User: The target is an antitoxin SocA-like Panacea domain-containing protein from Conexibacter.

Target sequence: MTLFKKREPDLGDLAAYVVESARGRSVTVNHGRLVLLLYLVDVERVRSRREPVTGVAWELGRRGPTAQGLDRTLRAHIAREKESTQWGRGTARESFRDGSRGDDWIVGTKLLVDGVVRTYAGLDLDELRAYVETQTGPMAEAVEGELLRLALARDDRRRPPGRS

Starting minibinder: MTEEEVKKIFEQIDLVFELLKQGKIVNEEELEKQLKKLAEKGLDDGLLDTILFAFRQNPAKSNPKGFSNYFKASDLEKEYLKLLKEEKKKK

Folding the sequences together gives this model.
Amino acid sequence: MTLFKKREPDLGDLAAYVVESARGRSVTVNHGRLVLLLYLVDVERVRSRREPVTGVAWELGRRGPTAQGLDRTLRAHIAREKESTQWGRGTARESFRDGSRGDDWIVGTKLLVDGVVRTYAGLDLDELRAYVETQTGPMAEAVEGELLRLALARDDRRRPPGRS
Amino acid sequence: MTEEEVKKIFEQIDLVFELLKQGKIVNEEELEKQLKKLAEKGLDDGLLDTILFAFRQNPAKSNPKGFSNYFKASDLEKEYLKLLKEEKKKK
Repeated sequence: MTLFKKREPDLGDLAAYVVESARGRSVTVNHGRLVLLLYLVDVERVRSRREPVTGVAWELGRRGPTAQGLDRTLRAHIAREKESTQWGRGTARESFRDGSRGDDWIVGTKLLVDGVVRTYAGLDLDELRAYVETQTGPMAEAVEGELLRLALARDDRRRPPGRS
Repeated sequence: MTEEEVKKIFEQIDLVFELLKQGKIVNEEELEKQLKKLAEKGLDDGLLDTILFAFRQNPAKSNPKGFSNYFKASDLEKEYLKLLKEEKKKK
């Protein structure tokens, strides 16, 4: 067992920070948007020639990128947010279970998430899906039954424009 | 990074942004090359990621001289220091 190399962000912590960042911009993030934003965090990391951060084994799904167990994990965070809303305005900070208290986040990862949220979280969900499907290499070259090839995002700068 | 180190690296980022304003950097590949030189001097990888991301997301890649009008190094410095202070308060 390697004691110190497991200070990576937990997926739940990342998801919670995405929701927190969006809330800071007065954007409510539903399940569909959350999945796409997490995928885009990985894509933007790879676009900068770095490794993905979420640890998700992305695959082609009916509604875009997905993974085994992902819906279950993210629903837990969404459910807590709805329970908080039950208390009147029920603040989104209660939907950030341990994510904002996770202390292994590096400043740079949070900064990137803030940038991804600023850029993409306000888009219409259909527009966001279209962008993901046509402008990101892993989805644009997706093959049913195979994991998405995240490394293809490295070439997004040279990809012919799709419909934007 | 200490706050003093952050200030020094952002002075270097400003110099890179001046190259954009002067038309000496005209695409993402050239910008990446300059930012990688700063990585050797201590530029945080997340800052590199964020600057390249911002460059990809706005029309500055078709008009790179205007990039600094849409993405201010001073705003990035403020946000970076805010996050750094928040991380230092956590245990």

Model: All the structures and effects described here are computed by a model rather than measured.

User: What does L48F do in the binder's third helix?

Model: Predicted binding is essentially unchanged. L48 has no lasting contact with the target, whereas the phenylalanine rests against target R50. An aromatic ring can pair well with arginine, but here it brings no clear benefit, so the starting design remains the baseline.

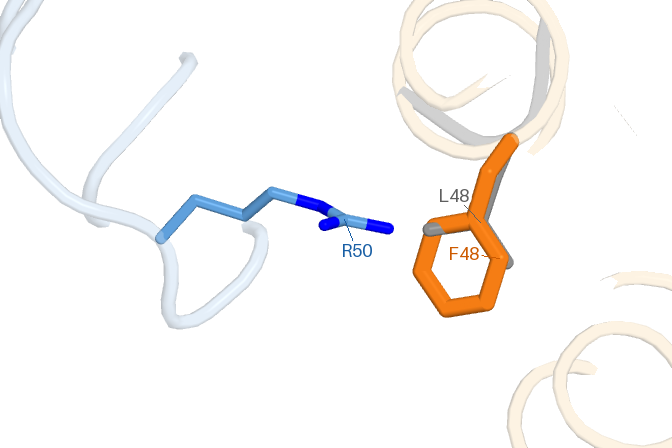
L48F near target R50, with the old binder overlaid on the new pose, the old side chain gray, the new one orange and target residues blue. Dashes in these pictures mark polar contacts in a single prediction; a bond that most other predictions lack is treated as absent in the text.

User: What about G46N in helix 3 with E87D in helix 5?

Model: The modelled interface deteriorates sharply, and the model cannot place this variant reliably. In the baseline, G46 grazes target G108 and L111, while E87 lies against target V107 and forms a salt bridge with K110. Asparagine may crowd a close approach, or the shorter aspartate may fall short of the lysine.

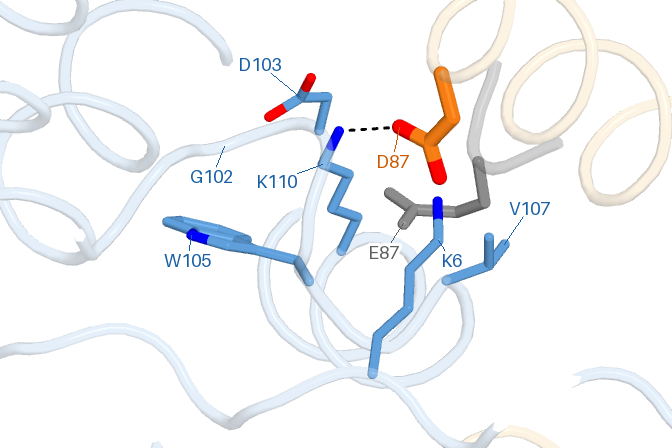
E87D with target residues including W105, V107 and K110.

User: And A60S in a loop, paired with K91Q at the C-terminus?

Model: Predicted affinity rises, and this variant becomes the baseline. Neither residue at 60 engages the target steadily. K91 only brushes target D103, whereas glutamine hydrogen-bonds to it, and binder E87 gains packing against target I106. The new bond may help, but the two mutations' effects cannot be separated.

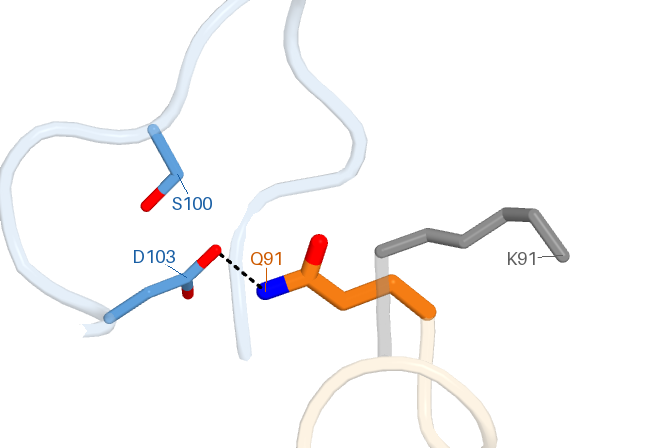
K91Q beside target S100 and D103.

User: How does A39K in helix 2 fare?

Model: It is computed to be unfavorable, so A39 stays. Neither side chain makes a stable target contact. Elsewhere, binder E32 gains packing on target R49 and binder E87 loses it on target I106, which does not readily explain the decline.

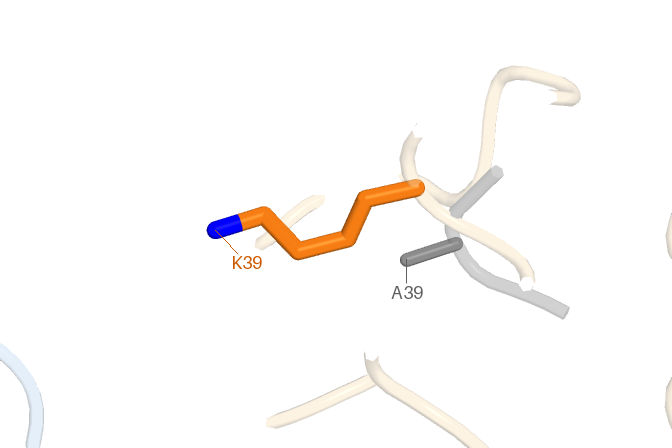
A39K, with no target residue close enough to be drawn.

User: What happens with E29D in helix 2 and L83S in helix 5?

Model: Predicted binding is greatly reduced, with no dependable pose. Baseline E29 forms a salt bridge with target R49, and L83 nestles against target V107, K110 and L111. A small polar serine would leave that largely hydrophobic patch uncovered, although shortening the acid could also contribute.

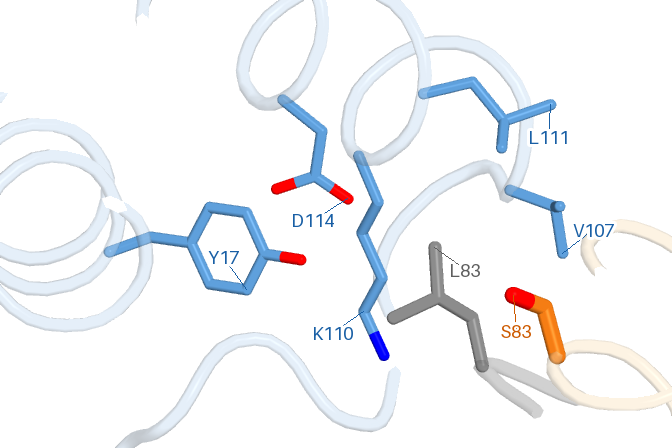
L83S with target residues including V107, K110 and L111.

User: What is the effect of Q57R in helix 3?

Model: It is predicted to be severely damaging, and the binder's placement becomes uncertain. Q57 lightly touches target E44, T119 and Y120. Arginine might seem a good partner for E44, but binder R56 already pairs with it, and another long, positive side chain may be hard to accommodate.

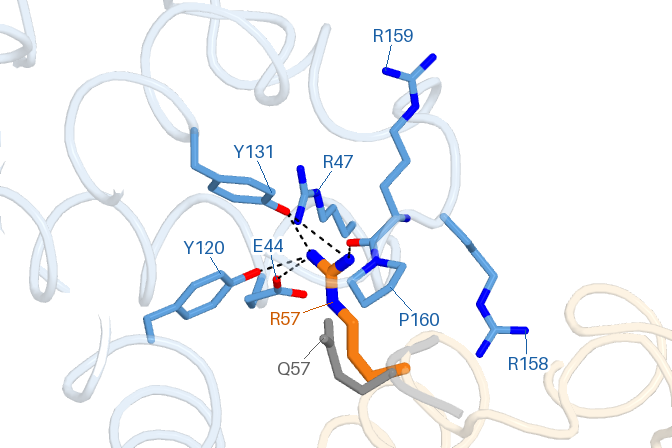
Q57R with target residues including E44, R47 and Y120.

User: How about L83Y alone?

Model: Predicted affinity falls steeply, and no convincing complex emerges. Tyrosine is probably too bulky or polar for leucine's place against target V107, K110 and L111. Together with the serine variant, this suggests a need for a medium-sized hydrophobic residue.

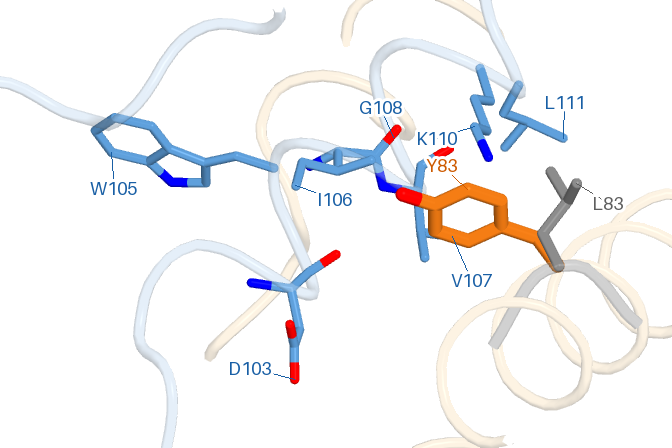
L83Y overlaid on the earlier design's pose, with target residues including V107, K110 and L111.

User: What if Y80W in helix 5 is combined with Q91Y?

Model: The pair is computed to be highly unfavorable, leaving the pose unresolved. Baseline Y80 sits against target V107 and L111, and Q91 hydrogen-bonds to target D103. Tryptophan could overfill the first site, or tyrosine could disrupt the second.

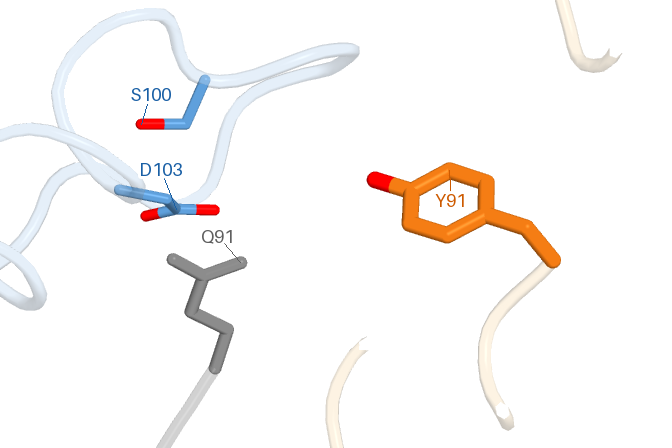
Q91Y overlaid on the earlier design's pose, near target S100 and D103.

User: What does L52V do in helix 3?

Model: The modelled interface deteriorates badly, with no trustworthy arrangement of the two chains. L52 leans on target S48. Valine is shorter and less suited to a helix, which may matter, though that one contact hardly explains so large an effect.

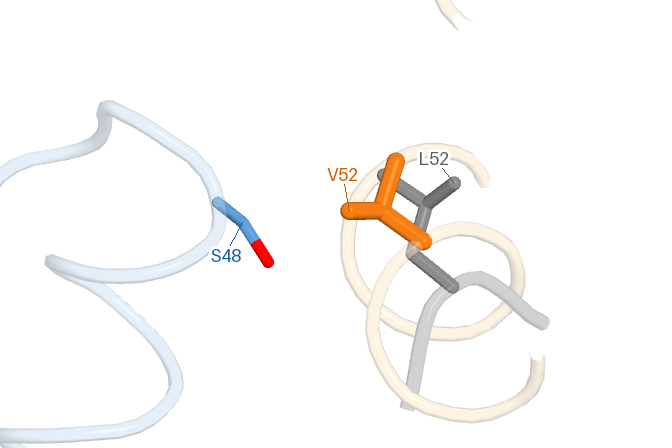
L52V beside target S48.

User: And F53K, one residue along?

Model: Predicted binding is drastically reduced, and the model finds no reliable fit. F53 lies against target E44, G115, V116, T119 and Y120. Despite the nearby glutamate, lysine would probably bury a charge on a largely nonpolar surface.

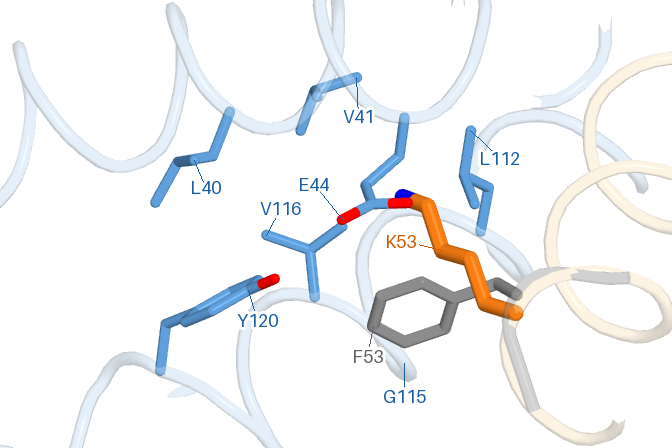
F53K overlaid on the earlier design's pose, with target residues including E44, G115, V116 and Y120.

User: What comes of L19A in helix 1 with L52Y?

Model: Predicted affinity falls, so neither mutation is kept. Position 19 has no steady target contact either way. Tyrosine at 52 reaches target R47 as well as S48, but the binder shifts. Its D49 and T50 gain hydrogen bonds, while its L47 and L76 lose target L111 and its F53 loses target T119. The lost packing may outweigh the new bonds, and either mutation could be responsible.

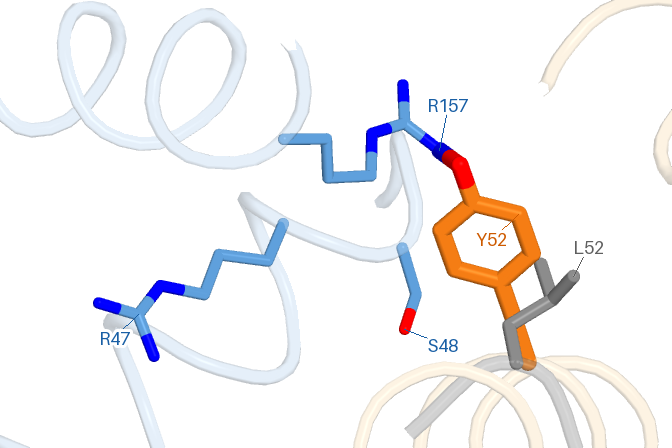
L52Y with target R47, S48 and R157.

User: How does F53Y compare with the baseline?

Model: It is predicted to be very damaging, and the docking is left in doubt. Tyrosine adds only a hydroxyl to the ring that meets target E44, G115, V116, T119 and Y120. That suggests the site has little room for extra length or a buried polar group.

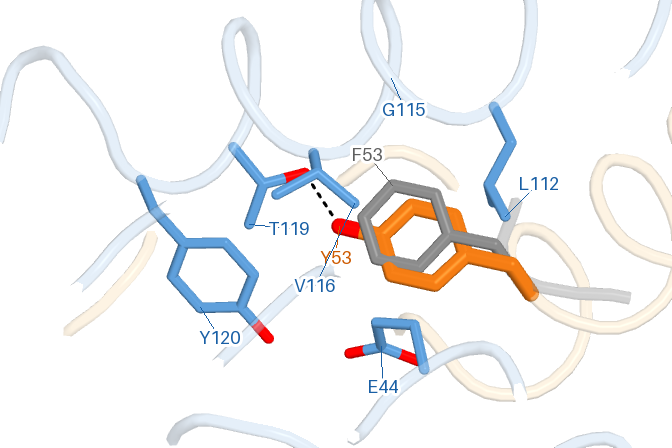
F53Y with target residues including E44, V116, T119 and Y120.

User: What about R56I in helix 3?

Model: Predicted affinity falls dramatically, and no credible pose remains. R56 forms a salt bridge with target E44, hydrogen-bonds to target S48 and the backbones of E44 and R47, and packs along R47. Isoleucine can supply none of those polar interactions, which probably explains the loss.

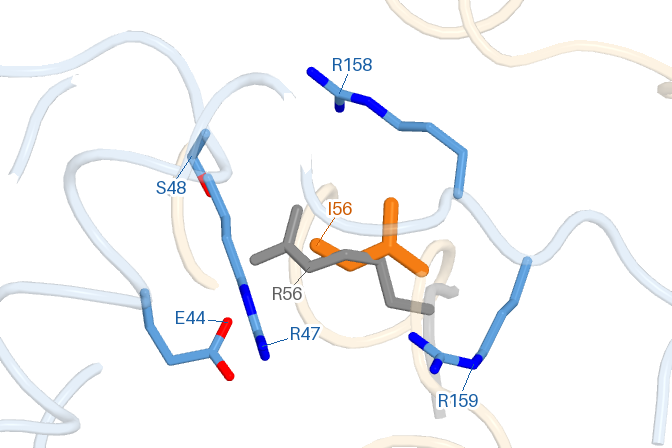
R56I with target residues including E44, R47 and S48.

User: What does E79Y do in helix 5?

Model: The modelled interface deteriorates greatly. E79 touches target L111 and sits near the like charge of target D114. Tyrosine packs against both and hydrogen-bonds to D114, which looks attractive locally. However, the binder moves and its L76 loses target L111, so the ring may disturb the wider fit.

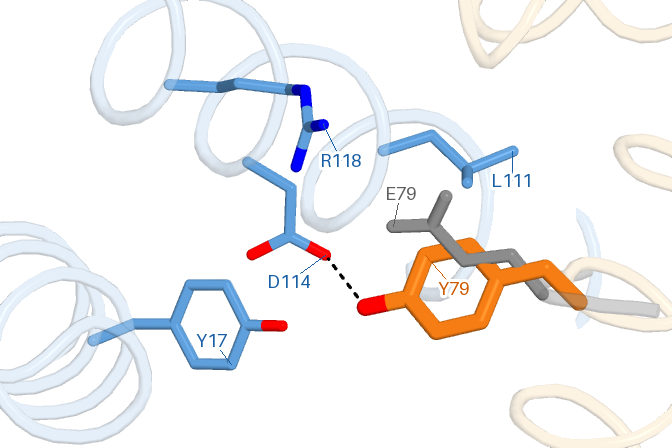
E79Y with target Y17, L111, D114 and R118.

User: And D45P, at the start of helix 3?

Model: Predicted binding is greatly improved, and this variant becomes the baseline. D45 forms salt bridges with target K6 and R50. Proline gives these up but still packs against R50, while binder D44 gains a hydrogen bond to the backbone of target G108 and binder E32 settles against target R49. Proline suits a helix's first turn and may hold this stretch in a useful shape.

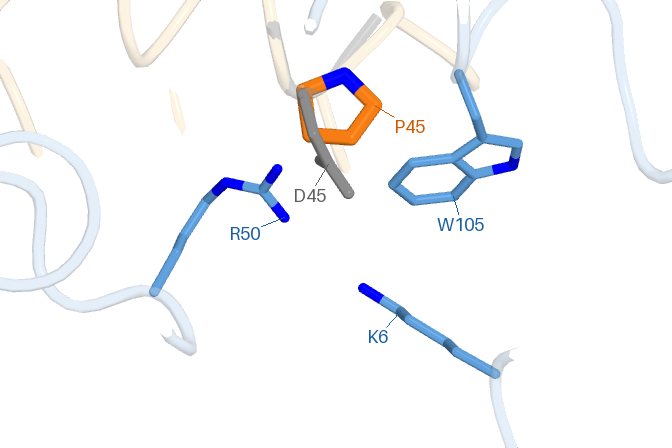
D45P with target K6, R50 and W105.

User: What happens with F53L?

Model: The modelled interface improves, and the mutation joins the baseline. Leucine keeps phenylalanine's contacts with target E44, G115 and V116 but loses L112, T119 and Y120. Binder Q57 now packs against T119, although binder Y80 loses target L111 and binder E32 loses its salt bridge to target R49. Given the lysine and tyrosine results, a compact nonpolar side chain seems to fit best, even with fewer contacts.

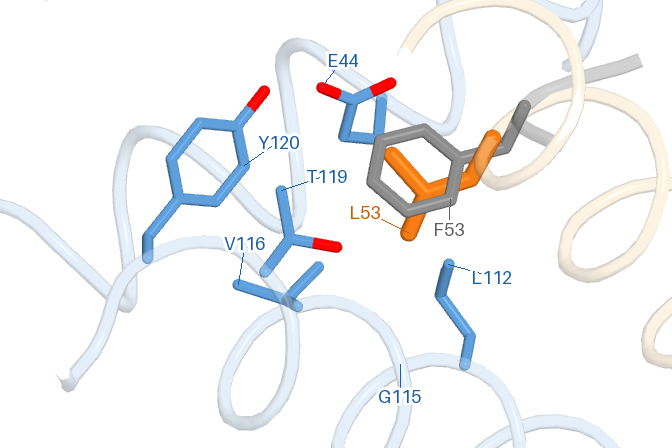
F53L with target residues including E44, G115, V116 and T119.

User: How does P45V fare?

Model: It is computed to be unfavorable, so proline stays. In the current baseline, P45 packs against target R50 and W105, whereas valine reaches only R50. Proline's ring may provide both a closer fit and a backbone restraint that valine and aspartate lack.

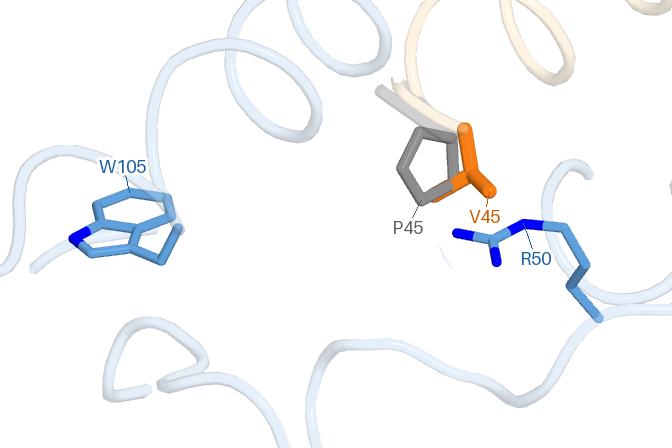
P45V with target R50 and W105.

User: Which design is best overall, and what does this target want from a binder?

Model: The best carries D45P, F53L, A60S and K91Q. Its interface is confidently modelled, and its predicted binding is greatly improved over the start.

Final sequence: MTEEEVKKIFEQIDLVFELLKQGKIVNEEELEKQLKKLAEKGLDPGLLDTILLAFRQNPSKSNPKGFSNYFKASDLEKEYLKLLKEEKKKQ

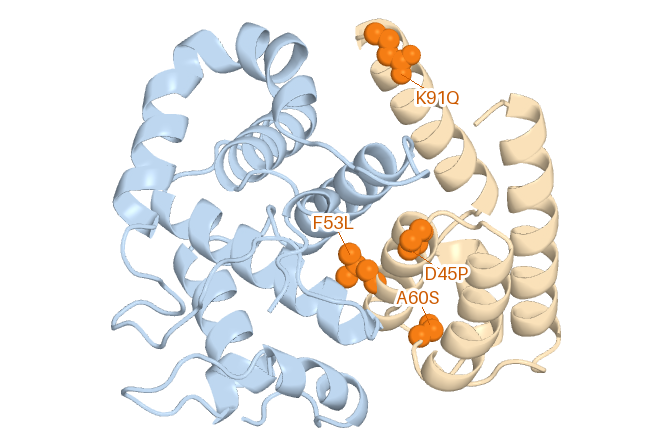
The whole final complex, with the target pale blue, the binder pale orange and side chains that differ from the start shown as orange spheres.

The predictions favor an interface carried by binder helices 3 and 5. Helix 3 does best with proline at 45 against target R50 and W105, leucine at 52 against S48, and leucine at 53 against G115 and V116. Arginine at 56 bonds to target E44 and S48, and neutral glutamine at 57 meets T119 and Y120.

The hydrophobic patch around target V107 and L111 is covered by binder L47, T50, L76, Y80, L83 and L84, with leucine preferred at 83. Acids pair with the surrounding positive charges: binder E32 with target R157, D49 with R45 and R50, E79 with R118, and E87 with K110. Most of these supporting positions are not varied individually, so their importance is inferred from the structure.

The predictions argue against lysine or tyrosine at 53, valine at 52, a hydrophobic replacement for R56, arginine at 57, and tyrosine at 79 or 83. They favor side chains that preserve the overall fit over larger ones that merely add local contacts.